# A nanobody against TonB, side chain by side chain

The target is the energy transducer TonB from Sphingomonadales: MAFNLTPGLRRRPDRPAAAPYGPPAPPSSAPGDSERVGTAPNGEPLYAAQWYEEPRAEMLRSYLSTARGPGWGLIACRTAPDFRVEDCVPLDEYPQGSQINRSVLAAAWEFRVRPPRRGGESLVGAWVRIRIDYDLRRQP

The starting binder is a nanobody (VHH) of 116 residues: EVQLVESGGGLVQPGRSLTLSCAASGFTISGRPMGWYRQAPGKQRELVAAILGDLEIYADSVKGRFTISRDNAKNSIYLQMNSLRPEDTALYYCAAWDREEGEFYWGQGTQVTVSS

Predicted complex (target, then binder):
Amino acid sequence: MAFNLTPGLRRRPDRPAAAPYGPPAPPSSAPGDSERVGTAPNGEPLYAAQWYEEPRAEMLRSYLSTARGPGWGLIACRTAPDFRVEDCVPLDEYPQGSQINRSVLAAAWEFRVRPPRRGGESLVGAWVRIRIDYDLRRQP
Amino acid sequence: EVQLVESGGGLVQPGRSLTLSCAASGFTISGRPMGWYRQAPGKQRELVAAILGDLEIYADSVKGRFTISRDNAKNSIYLQMNSLRPEDTALYYCAAWDREEGEFYWGQGTQVTVSS
């Protein structure tokens, strides 16, 4: 089983039907700036996440063993020092009832994401949206 | 028009229980992530409990004391709060994520005050 934070054509297998949502918004045109994708629970901007280190597929597979895929999970987290995330909240999952988001939330303590950037400056403490795709075709 | 209306807050003594209710209108809660958040004076809003399908998630500070539940027929979620402590004093909000707007829908909140 393989997972991509930035799902898209460059990493997807030769895949049939498109997901219910399109790929993440393209990167900001400003150098290093993160794309705003919504509003965080505390009212601050919510940015698209960028991995410092992509989660290993084996690690995610252990967390997703009880989930029903294929699909995706979506969470919002506050960035913390050392590329960690905290205070994660569920945003959505597809399919509904798949339990993918439960697994994503449980795995979040292992995620390493870059803090959002604005004007070339990293903003530790700012909020990111994380999407994990669950692709059953890579699971025997 | 989307609305979330919380109710059930009040002043209670430590160790007592309260049940909060959140009625949603303008959308169906079935299959949608819903949650309870709280904001104590001088603090940022924090997650208390969330429900997504069969998944229930709780803040560590409330595990074993609080229970979130959903009633799709009444289009409502609930928070059963047992063994209340003074640190549970806060304004409690019901929230739902709007994936199309990328924002949370919030209610106006219901005050819970735990005082001896």

The site on TonB centres on a strand running from V89 to E93. It also takes in the segment from V37 to E44, which turns at P41, a helix carrying N101, R102 and L105, and the loop residues Q96 and Q99. Numbering is sequential along each chain and follows no antibody scheme.

Every structure here is computed, and every effect on binding comes from a prediction model's assessment of the interface, with nothing measured. Each variant is made from, and compared with, the best design so far, which I call the template.

## CDR2 between strand and helix

The first variant is R32S/L52V, and predicted binding is far weaker. In the template, binder L52 lies against target E93 and N101, while R32 in CDR1 has no consistent partner. The variant cannot be placed reliably on TonB. I suspect that valine is too short to span strand and helix, but the effects of the two changes cannot be separated.

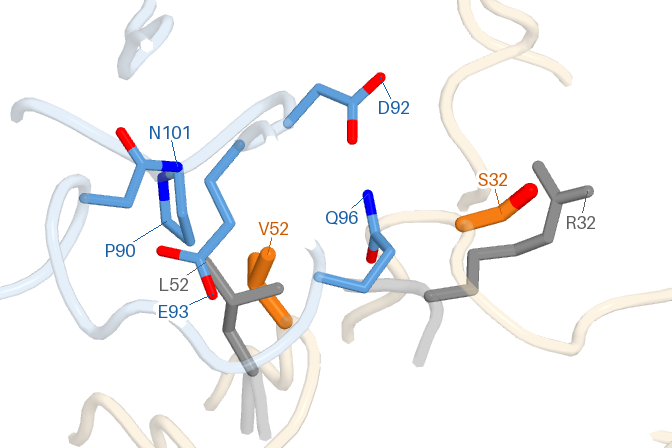
L52V and R32S near target P90, D92, E93, Q96 and N101, with old side chains in gray, new ones in orange and target residues in blue. Throughout, dashed lines are the polar contacts of just the one model drawn; the text follows the consensus of the predictions, so the two can differ.

## CDR3 along target T39 to P41

With F104V, predicted affinity decreases sharply. The binder's phenylalanine touches target A40, P41 and L91, linking the turn to the central strand, and with valine no convincing complex forms in the model. A small branched side chain probably cannot cover the same nonpolar surface.

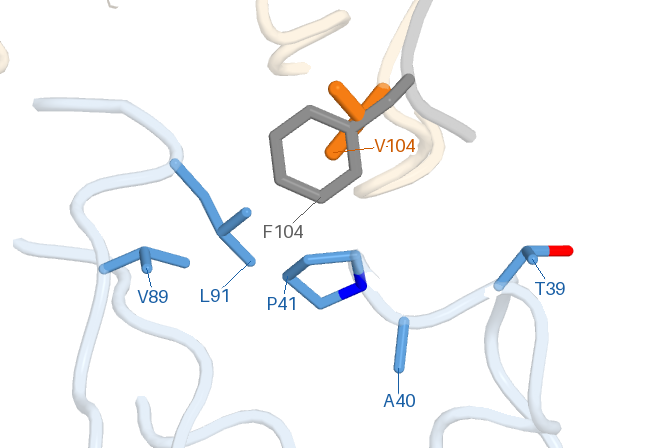
F104V laid onto the template's pose, with target T39, A40, P41, V89 and L91.

G102I is predicted to be damaging. Binder G102 makes a main-chain hydrogen bond to the backbone of target T39, whereas the isoleucine variant has no dependable placement. Glycine may permit a loop shape or a close approach that a β-branched residue resists.

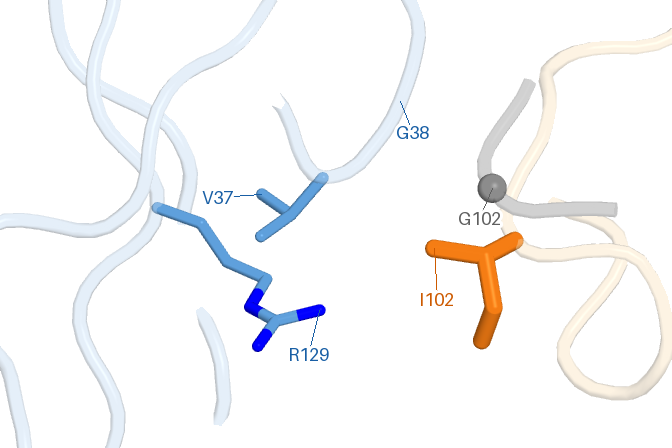
G102I beside target V37, G38 and R129.

Next door, E103L brings a large predicted loss. The binder's glutamate rests against target T39, and after the change the docking is too uncertain to read. Threonine offers a hydroxyl as well as backbone groups, so a plausible reason is that leucine's side chain cannot hydrogen-bond to either.

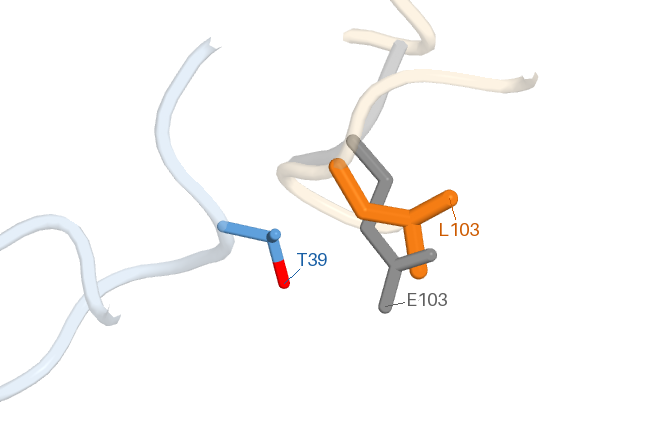
E103L beside target T39.

## Around the central strand

Predicted affinity increases with I57L/Y105W. In CDR2, I57 leans on target L105, while the new leucine meets target P90 instead. Binder position 105, in CDR3, has no persistent contact as either tyrosine or tryptophan. The move toward the strand is the visible difference, but an indirect effect of the tryptophan is also possible. Both changes enter the template.

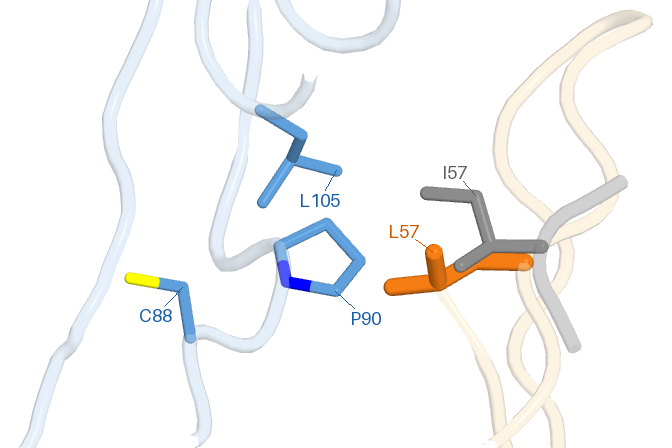
I57L among target C88, P90 and L105.

W97V weakens predicted binding. In this template the CDR3 tryptophan covers target L91 and D92, and valine reaches only L91. The nanobody shifts, its R99 picking up target Q96 while its P33 leaves target D92. The broad indole seems to help seat the binder along the strand.

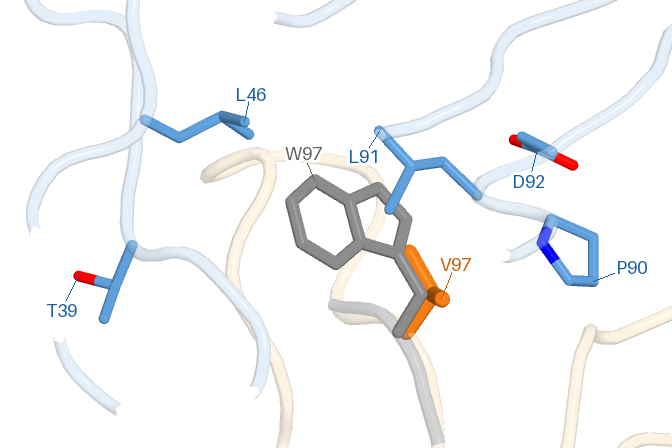
W97V with target T39, L46, P90, L91 and D92.

For F104T the predicted loss is large. The template's ring sits against target P41 and L91, and the threonine variant finds no well-defined position. Threonine has roughly the shape of valine but is more polar. Since both fare badly, the likely common problem is the missing ring.

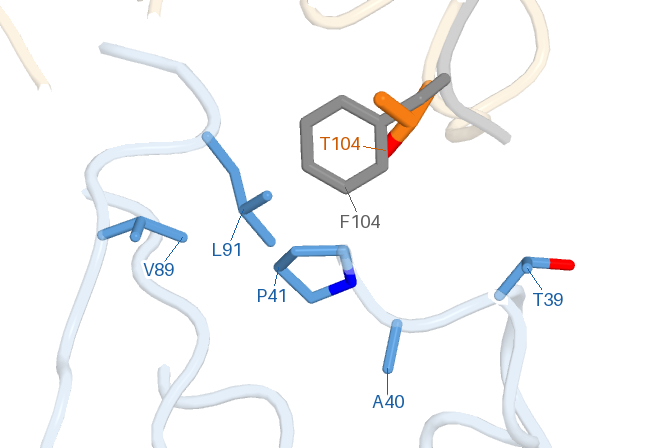
F104T with target T39, A40, P41, V89 and L91.

L52K is predicted to be severely damaging. Binder L52 contacts target E93 and N101, and one might expect lysine to pair with the glutamate, yet the model offers no trustworthy arrangement. A nearby acid evidently does not guarantee a home for a positive charge, perhaps because the amine would have to shed water to fit.

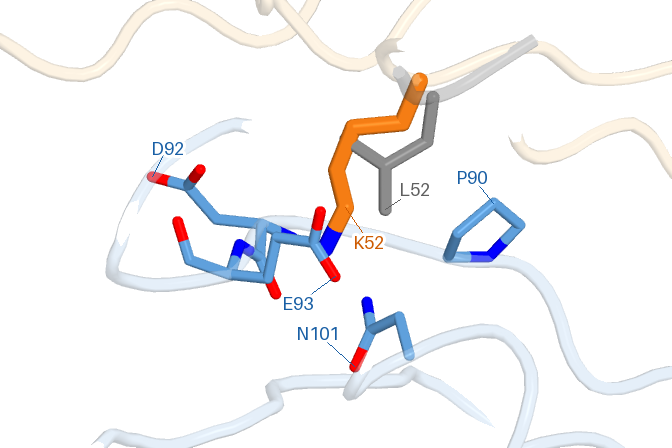
L52K superposed on the template's pose, near target P90, D92, E93 and N101.

With L52N, predicted binding is much weaker. Asparagine is close to leucine in size, but the fit against target E93 and N101 gives way to an unresolved docking. Taken with the lysine result, this suggests that binder position 52 needs a nonpolar side chain even though its partners are polar.

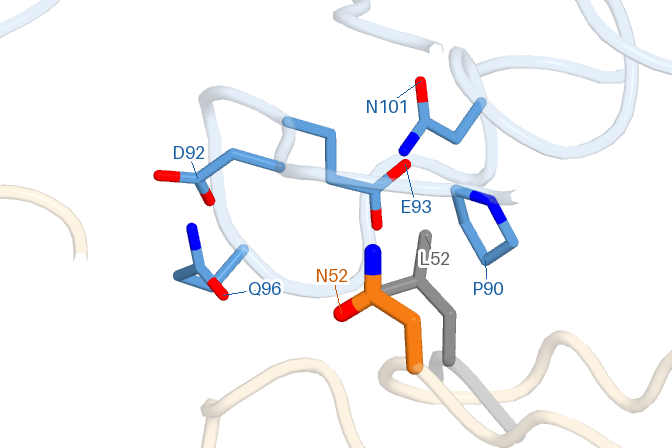
L52N near target P90, D92, E93, Q96 and N101.

## Target D92 and the Q96 loop

R99W lowers predicted affinity steeply. The CDR3 arginine forms a salt bridge with target D92, whereas tryptophan lies against target R11 in a shifted complex. Binder W106 also loses its hold on target P41. Either the lost charge or the bulky ring could drive the rearrangement, and the new contact does not appear to compensate.

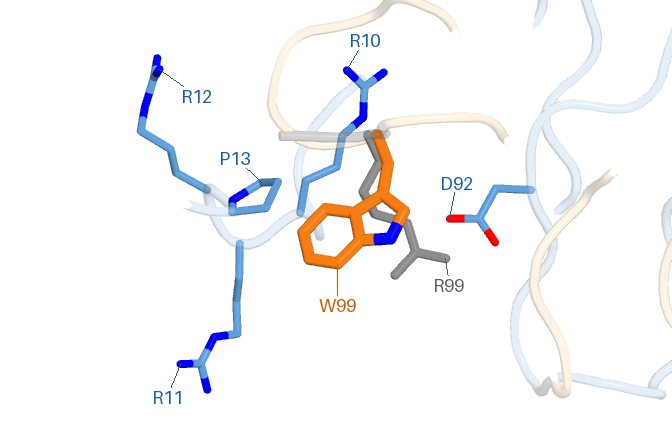
R99W with the old binder laid onto the new pose, showing target R10, R11, R12, P13 and D92.

S30L/R99K is predicted to be tolerated, with binding about unchanged. Binder residue 30 only grazes target Q96, as serine or as leucine. Lysine gives up the salt bridge and merely brushes target D92. Meanwhile binder P33 moves from target L91 to P90, and binder W97 gains target L46. Set against R99W, this hints that a flexible, positive side chain may be enough without a tight ion pair, although S30L could mask a cost. The template stays as it is.

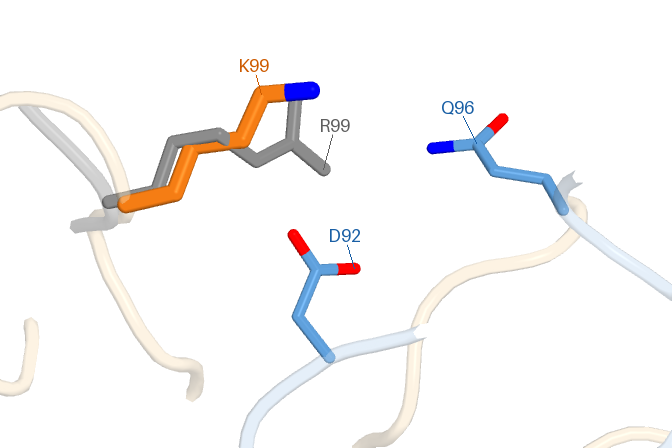
R99K beside target D92 and Q96.

G31A gives a predicted gain. In CDR1, the glycine hardly reaches target Q96, while the alanine engages it through a backbone hydrogen bond. The binder shifts, bringing its L52 onto target P90 and its W97 onto target L46. A methyl group cannot make that hydrogen bond itself, so I infer that it favors a loop conformation that can. A31 is carried forward.

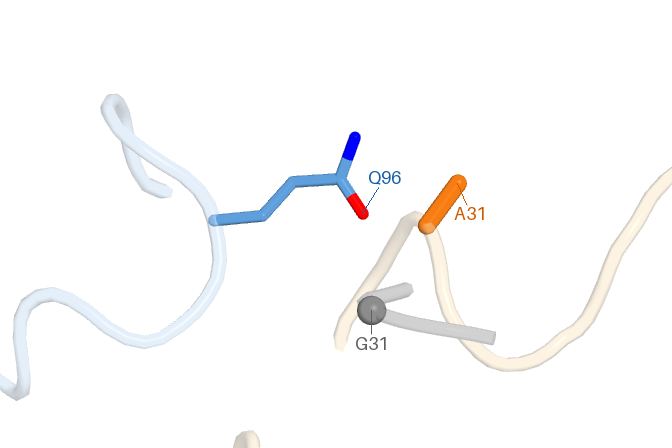
G31A and target Q96, with the old binder laid onto the new pose.

## The surface around target P90 and L91

With P33A, predicted binding is much stronger. The CDR1 proline touches target P90 and D92, and alanine settles on L91 between them. As the nanobody repositions, its L52 adds target D92 and its L55 adds target P90 and L105. CDR3 gives up some packing: W97 with target L46, E103 with target T39, and F104 with target A40. Removing the rigid ring may let CDR2 sit closer to strand and helix, which apparently outweighs those losses. A33 joins the template.

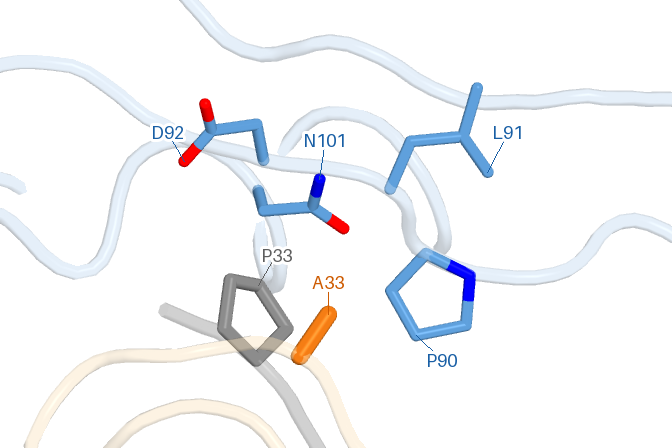
P33A with target P90, L91, D92 and N101.

W97L causes a large drop in predicted affinity. Like valine earlier, leucine keeps the tryptophan's contact with target L91 but loses D92. The framework is affected too: binder Q44 no longer rests on target N42, and binder R45 loses its hydrogen bond to the backbone of target P41. Hydrophobicity alone seems insufficient at position 97, where the size and flat face of the indole probably matter.

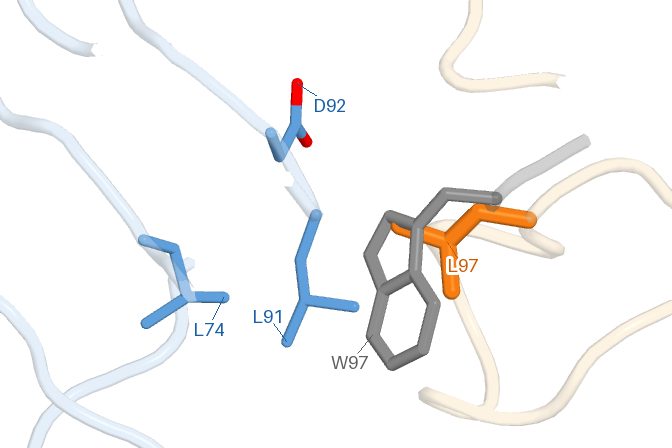
W97L with target L74, L91 and D92.

The pair R99F/F104I is predicted to be highly damaging. It replaces both the arginine that pairs with target D92 and the ring that spans target P41 and L91, and no credible binding geometry remains. Earlier variants make both changes suspect, so neither can take the blame alone.

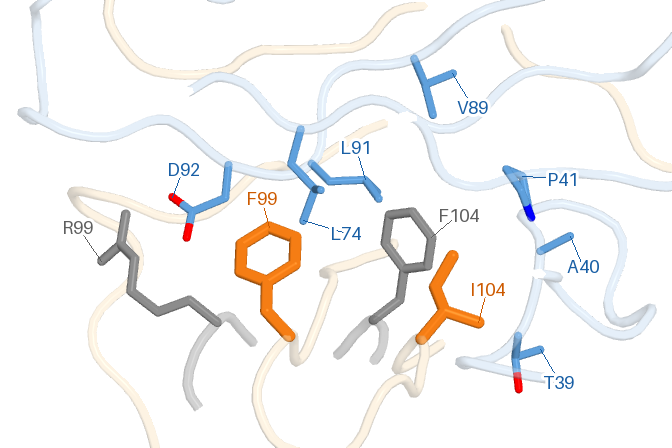
R99F and F104I with target T39, A40, P41, L74, V89, L91 and D92.

Predicted affinity decreases greatly with L55Y/F104P. In the template, binder L55 nestles among target P90, R102 and L105, and binder F104 covers target P41 and L91. The variant's placement is too doubtful to assign contacts. Proline removes the aromatic ring and constrains the CDR3 backbone, which could suffice to explain the result, so we learn little about tyrosine at 55.

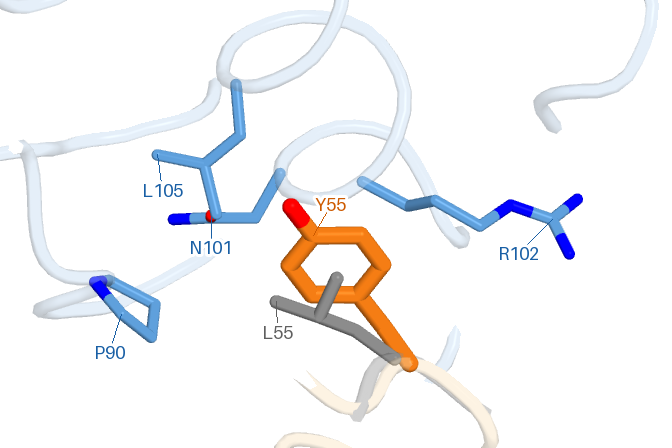
L55Y laid onto the template's pose, with target P90, N101, R102 and L105.

## The interface as a whole

The best design carries G31A/P33A/I57L/Y105W, and its predicted binding is far stronger than that of the starting nanobody: EVQLVESGGGLVQPGRSLTLSCAASGFTISARAMGWYRQAPGKQRELVAAILGDLELYADSVKGRFTISRDNAKNSIYLQMNSLRPEDTALYYCAAWDREEGEFWWGQGTQVTVSS

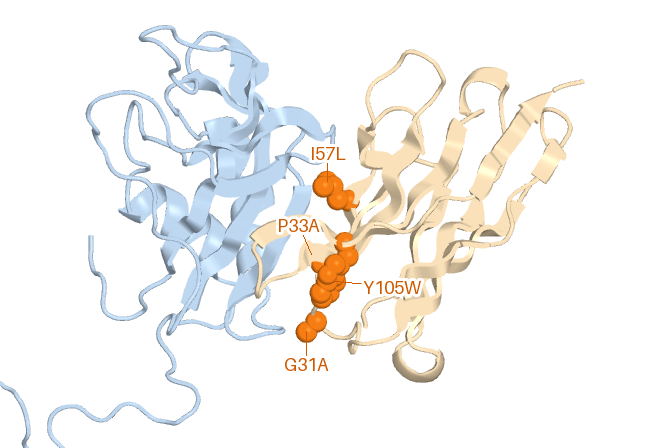
The final complex, with the target in pale blue, the binder in pale orange and the side chains that differ from the start as orange spheres.

This interface is modelled with confidence, and its core is nonpolar contact with target V89, P90, L91 and P41. The predictions favor large aromatics in CDR3: W97 over target L91 and D92, and F104 between target P41 and L91. Around them, binder Y37 and W106 meet target P41, L47 meets target V89, and A50 meets target P90, although no variant tests these four.

In CDR2 the predictions favor leucine at 52, reaching from the target strand to N101, with binder L55 against the helix alongside it. In CDR1 they favor alanine at 31 and 33, facing target Q96 and L91 respectively. Binder L57 and W105 are supported only as a pair, and neither has a steady contact in the final complex to explain the benefit.

Polar contacts surround this core. Binder R99 pairs with target D92, and binder E103 hydrogen-bonds to target T39, including its backbone. Further hydrogen bonds, untested by any change, link binder D54 to target Q99, Q44 to target N42 and E44, and R45 to the backbone of target P41. The predictions favor keeping a positive side chain at binder position 99, glycine at 102 and glutamate at 103. They argue against smaller side chains at 97 or 104, lysine or asparagine at 52, proline at 33, and bulky hydrophobic replacements at 99, 102 or 103.